Interviewer: The target is cell division protein ZapA from Runella.

Target sequence: MESKKRRPPINITIGNKSFELRTSSEFEEELIRKAAKLVTEQIEYRMTNKKGEVNLEEILSMVCLDATVARLKGDYDLRILKEDVFKNLDTIQNNFQSTT

Starting nanobody, numbered sequentially along its chain: QVQLVESGGGLVQAGGSLRLSCAASGFTHGIFVMAWFRRAPGKEREFVAAIYWRPGETYYADSVKGRFTISRDHAKNTVSLQMNSLRPEDTAVYYCAASWFFLIRVNDPDEYQFWGQGTRVTVSA

Backbone model:
Amino acid sequence: MESKKRRPPINITIGNKSFELRTSSEFEEELIRKAAKLVTEQIEYRMTNKKGEVNLEEILSMVCLDATVARLKGDYDLRILKEDVFKNLDTIQNNFQSTT
Amino acid sequence: QVQLVESGGGLVQAGGSLRLSCAASGFTHGIFVMAWFRRAPGKEREFVAAIYWRPGETYYADSVKGRFTISRDHAKNTVSLQMNSLRPEDTAVYYCAASWFFLIRVNDPDEYQFWGQGTRVTVSA
């Protein structure tokens, strides 16, 4: 079993704040960098296009809510897909047993 | 930094068909929703159809249900609008739109951050 190389930490900027994070893979690093860019752009968009008096806390709350709902929907859709696959495989297995 | 370019517009006789395409570029961060809107001369923009990028849920204006089909191609970063049984009332400039946000009112143009320049569709009697 090959020893696991320790990955160097990465620096991520969201707005004007910098964060040092440790990642487990190049794929995880790619996701984090894309997410940080998207969050920054979404915050900036809402700040630029706000209607009336909307503070930063409210904008951050809306960005977080939107992202969390998208994640929960994705989790739900994946669970339903897995459940449907399991039911189909189970049906196929039962049909073979019935015919034998 | 997201650009949308529509194509496929033209002149077609009533009852005919036309397929619009919208090519997206600069998508390095997820777009959740893409849509088609249209503007007829002297009228306000009107919602036509929308599609969520995942899981591909679709929405249509009542005036186009059963005649128009919105679809996507992940590999080409394109969204298409197949328009069948066209009527003179479908004559308009058709605009592609995209949103970074997941929680949107799909028929509200203010919910979309990116817009194409439009492609003209003329349906002759």

All structures and binding outcomes here are computed predictions, untested by experiment.

What happens with H29D and W100Y in the binder?

Designer: The pair is predicted to strengthen binding, and this mutant becomes the current lead. In CDR1, H29 has no stable partner, whereas D29 forms a salt bridge with target K34. In CDR3, Y100 keeps tryptophan's contact with target L38 but gives up E41 and Q42. Binder E57 also loses its salt bridge to target K73, and binder F101 its contact with target D66.

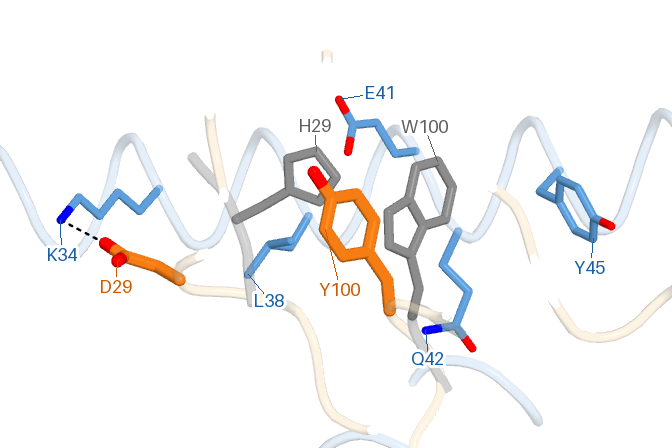
H29D and W100Y, with old side chains gray, new ones orange, and target K34, L38, E41, Q42 and Y45 blue. These views use one predicted model apiece and draw its polar contacts as dashes; only those that persist from model to model count as bonds in the text.

Interviewer: What about Y100W alone?

Designer: It is predicted to bind more weakly. Tryptophan keeps target L38 and adds contact with E41 and a backbone hydrogen bond to Q42, so the contacts don't explain the preference for tyrosine.

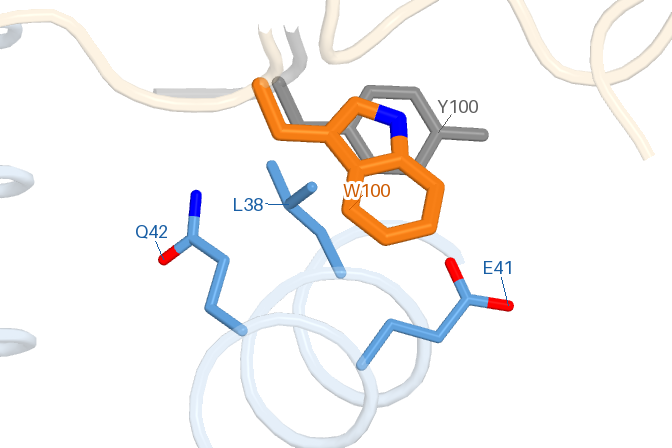
Y100W beside target L38, E41 and Q42.

Interviewer: And L103F, further along CDR3?

Designer: That mutant underperforms in silico. Leucine nestles against target L65, D66 and V69, while phenylalanine retains only the backbone hydrogen bond to D66. The ring probably fits this largely hydrophobic patch poorly.

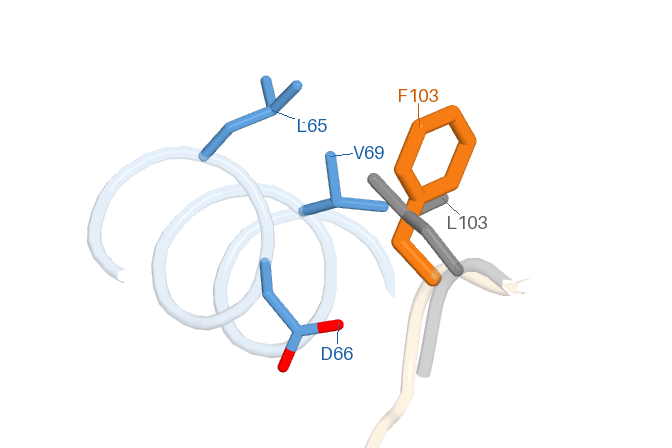
L103F beside target L65, D66 and V69.

Interviewer: How does F27L fare with D110N?

Designer: It's a predicted loss. In CDR1, F27 lies against target K34, K37 and L38, but leucine reaches only K37. In CDR3, neutral N110 keeps the backbone hydrogen bond to target Y45 and loses the salt bridge to K51. Either replacement could be responsible.

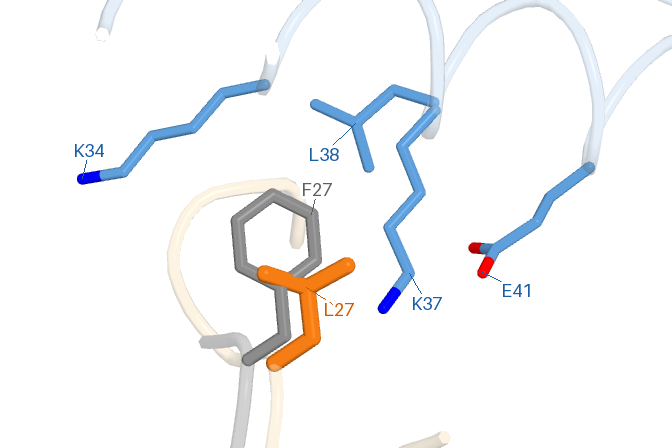
F27L beside target K34, K37, L38 and E41.

Interviewer: What do F101H and Q113F do in CDR3?

Designer: Predicted binding is about the same, so the current lead stays. H101 keeps target Y45 and R46 but lets go of Q42, which F113 picks up alongside Y45. Binder Y100 and Y112 gain backbone hydrogen bonds to target Q42 and Y45, respectively. These changes may offset one another.

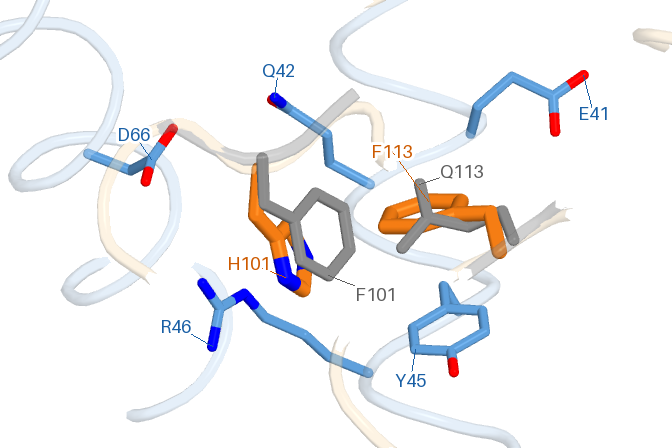
F101H and Q113F among target E41, Q42, Y45, R46 and D66.

Interviewer: And D29T with L103N?

Designer: This mutant is predicted to bind far worse. It has no reliable placement on the target, so its contacts can't be read. Removing both the charge facing target K34 and the hydrophobic side chain against L65 and V69 is a plausible cause.

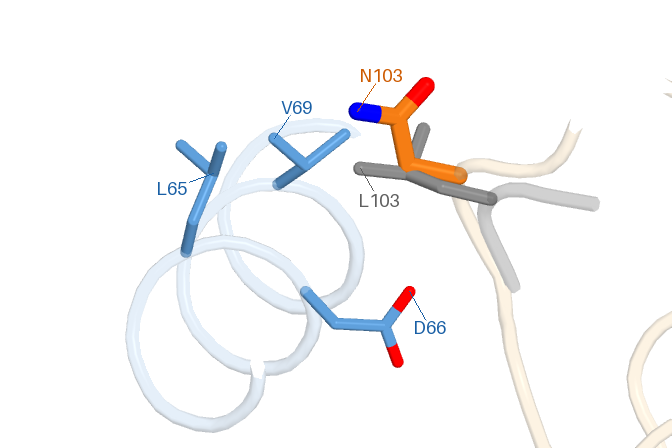
L103N with target L65, D66 and V69.

Interviewer: What comes of F102K plus L103H?

Designer: A large predicted loss, with the binding arrangement left uncertain. In the current lead, CDR3's F102 rests against target V69, A70 and K73, next to the patch that binder L103 covers. Polar replacements probably suit that surface poorly, and lysine may also be repelled by K73.

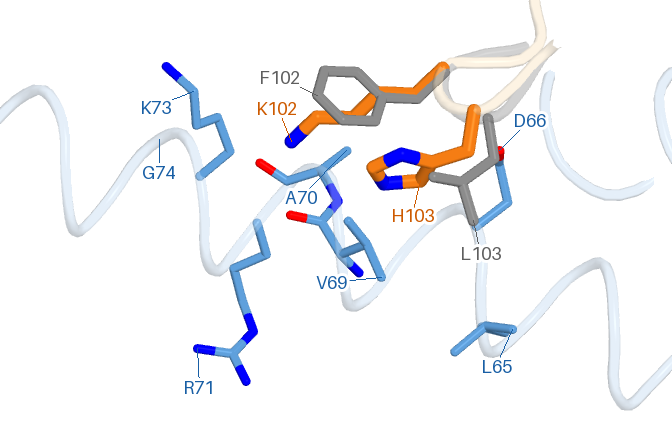
F102K and L103H overlaid on the current lead's pose, near target L65, D66, V69, A70 and K73.

Interviewer: How about F27Y?

Designer: It is predicted to weaken binding. Where phenylalanine spans target K34, K37 and L38, tyrosine only grazes K34. Binder D29 also loses its hold on K34, and binder Y100 its contact with L38, although binder Y112 gains a backbone hydrogen bond to target Y45. The added hydroxyl seems to unsettle the neighbourhood.

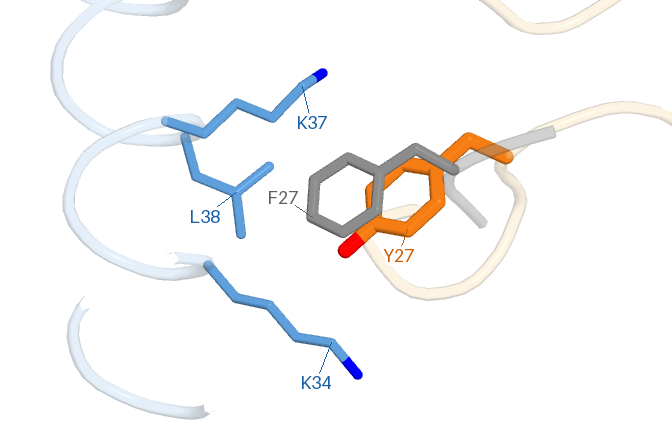
F27Y beside target K34, K37 and L38.

Interviewer: What does P55G do in CDR2?

Designer: It outperforms in silico and joins H29D and W100Y in the current lead. Proline and glycine both merely brush target K73 and D77, but binder E57 regains its salt bridge to K73, while also nearing the like-charged D77. Glycine's flexibility may let the loop settle into that pairing.

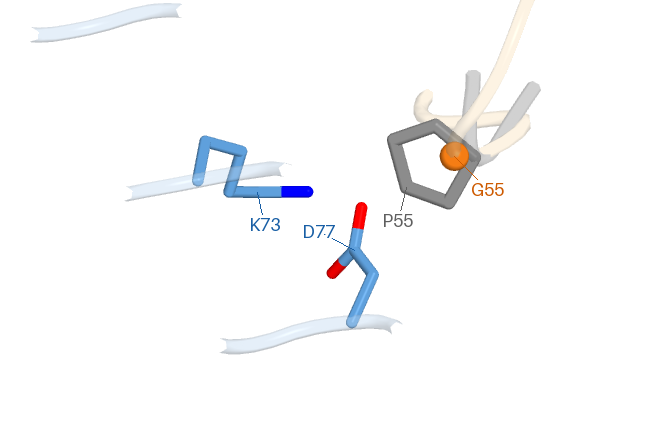
P55G near target K73 and D77.

Interviewer: And D29N?

Designer: The mutant is predicted to bind worse. Asparagine is close to aspartate in size but neutral, and the salt bridge to target K34 gives way to a glancing contact. That suggests the charge itself matters here.

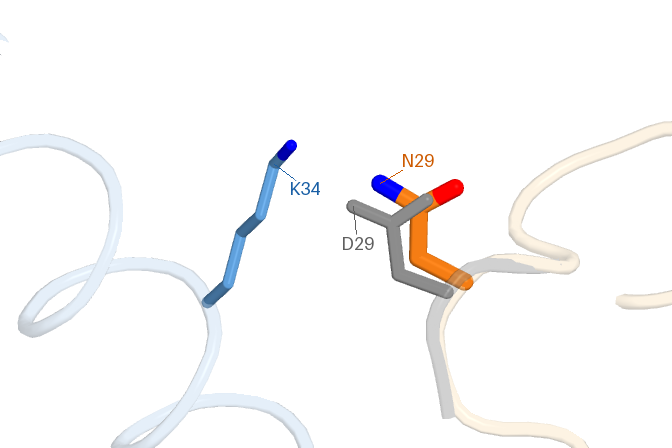
D29N beside target K34.

Interviewer: What about Y100R together with L103I?

Designer: This one is predicted to bind more tightly, and both replacements enter the current lead. R100 keeps tyrosine's contact with target L38 and adds a salt bridge to E41, a natural role for a long side chain with a positive tip. I103 preserves leucine's contacts with target L65, D66 and V69. Binder Y112 gains a backbone hydrogen bond to target Y45, and binder E57 no longer sits close to target D77. The new bridge is an appealing explanation, but neither replacement appears alone.

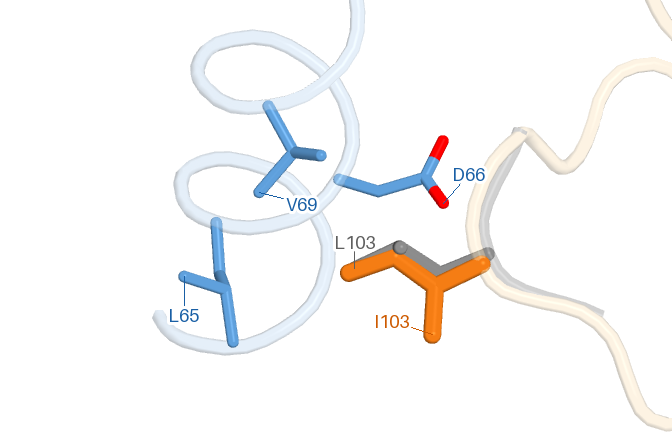
L103I beside target L65, D66 and V69.

Interviewer: How do D29E and F102L fare?

Designer: They underperform by a wide margin in silico. E29 maintains the salt bridge to target K34. L102 keeps target V69, A70 and the backbone hydrogen bond to D66, but loses K73, and binder E57's bridge to that lysine goes too. This hints that the ring's reach matters, though the longer acid at 29 could share the blame.

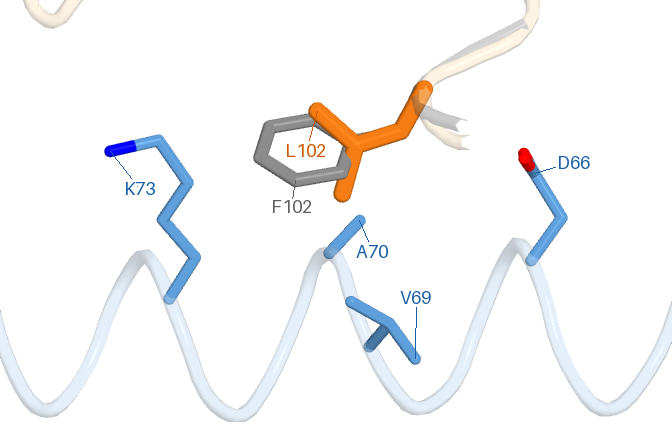
F102L beside target D66, V69, A70 and K73.

Interviewer: And F101E with I103H?

Designer: Together they are predicted to weaken binding greatly. E101 forms a salt bridge with target R46 but sacrifices the ring's packing against Q42, Y45 and R46. H103 keeps only the backbone hydrogen bond to target D66. The binder shifts, its D108 losing a salt bridge to target K51 and its Y112 the bond to target Y45. A new charge pair apparently cannot repay those losses.

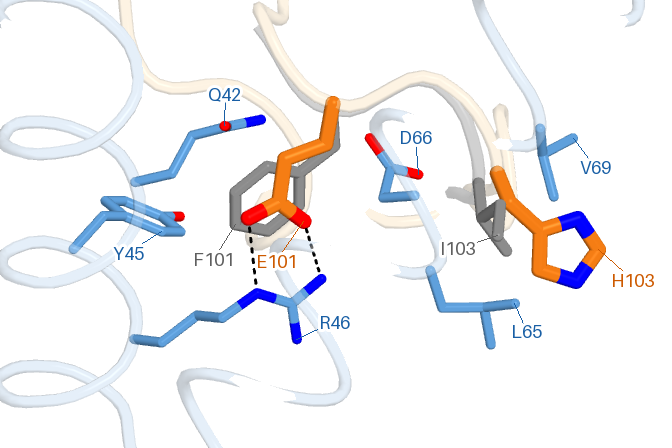
F101E and I103H among target Q42, Y45, R46, L65, D66 and V69.

Interviewer: What follows from R100H and I103M?

Designer: A predicted loss. H100 still touches target L38 but trades the salt bridge with E41 for a hydrogen bond, while M103 keeps isoleucine's partners. Binder D108 and Y112 lose their links to target K51 and Y45, and binder E57 approaches target D77 again. The lost charge may matter, but methionine's part can't be separated.

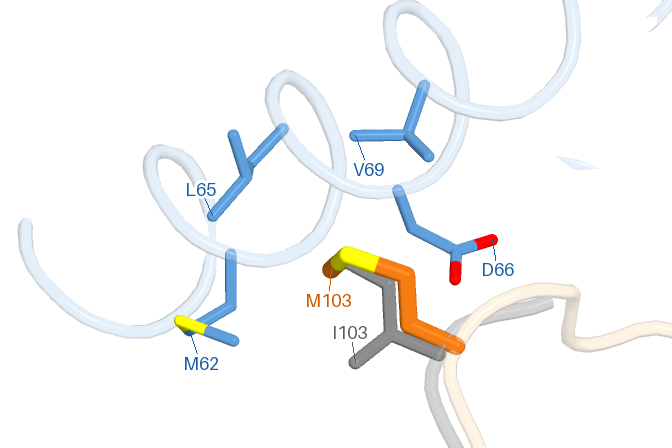
I103M beside target M62, L65, D66 and V69.

Interviewer: How about R100S with Y112A?

Designer: That mutant is predicted to bind far more weakly, and no dependable pose emerges. Serine lacks the length and charge that arginine offers target L38 and E41. CDR3's Y112 bonds to target Y45 through a backbone interaction, so any cost of removing its ring may be indirect, perhaps through loop shape.

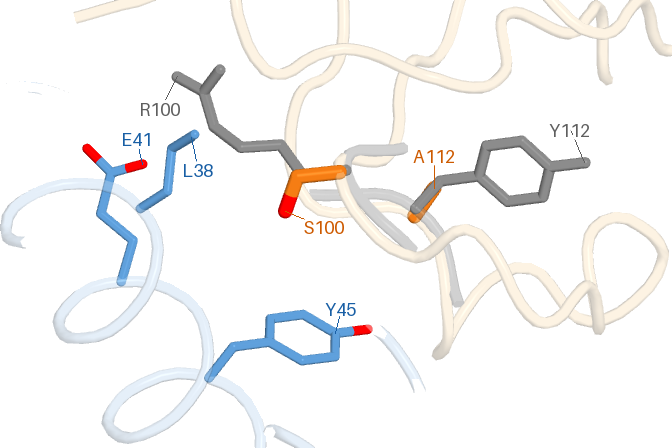
R100S and Y112A with target L38, E41 and Y45.

Interviewer: And F27L with I103V?

Designer: The pair underperforms in silico. L27 holds target K34 and K37 but misses L38. V103 keeps target V69 and the backbone hydrogen bond to D66, yet no longer lies against L65 or D66. Both side chains may simply be too small.

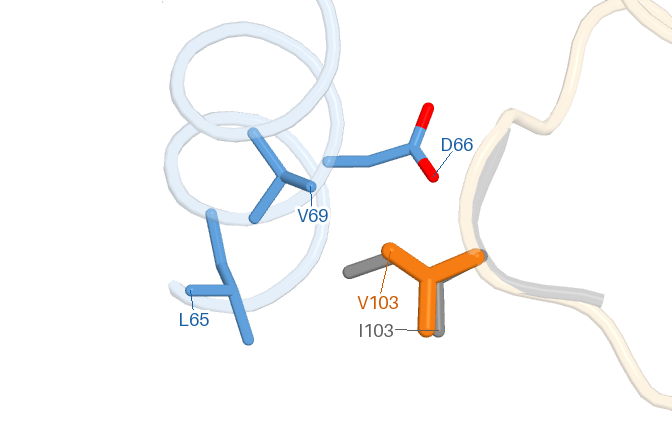
I103V beside target L65, D66 and V69.

Interviewer: Which design comes out best overall?

Designer: The current lead, carrying H29D, P55G, W100R and L103I relative to the start. It is predicted to bind far better than the starting nanobody, with moderate confidence in the modelled interface.

Its sequence: QVQLVESGGGLVQAGGSLRLSCAASGFTDGIFVMAWFRRAPGKEREFVAAIYWRGGETYYADSVKGRFTISRDHAKNTVSLQMNSLRPEDTAVYYCAASRFFIIRVNDPDEYQFWGQGTRVTVSA

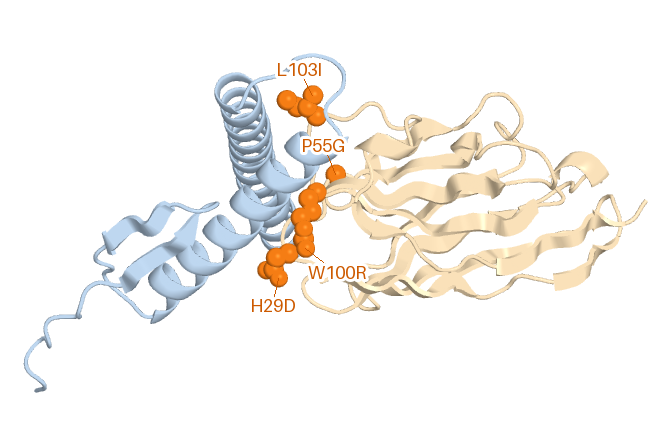
The whole final complex, with the target pale blue, the binder pale orange and side chains that differ from the start as orange spheres.

Interviewer: So what does this target want from a binder?

Designer: The predictions favor a hydrophobic CDR3 core surrounded by matched charges. Binder F102 covers target V69, A70 and K73, isoleucine or leucine at 103 fits against L65 and V69, and both positions make backbone hydrogen bonds to target D66. A ring at 101 suits target Y45 and R46, with histidine tolerated at least alongside Q113F. In CDR1, phenylalanine is preferred at 27, across target K34, K37 and L38.

Around that core, they favor aspartate at 29 for target K34, arginine at 100 for target E41, and acids at 108 and 110 for target K51. Glycine at 55 may help binder E57 reach target K73.

They argue against tyrosine at 27, asparagine at 29 and phenylalanine at 103. Judging from paired replacements only, it also seems best to avoid shrinking 27, 102 or 103, placing an acid at 101, or putting polar side chains at 102 and 103.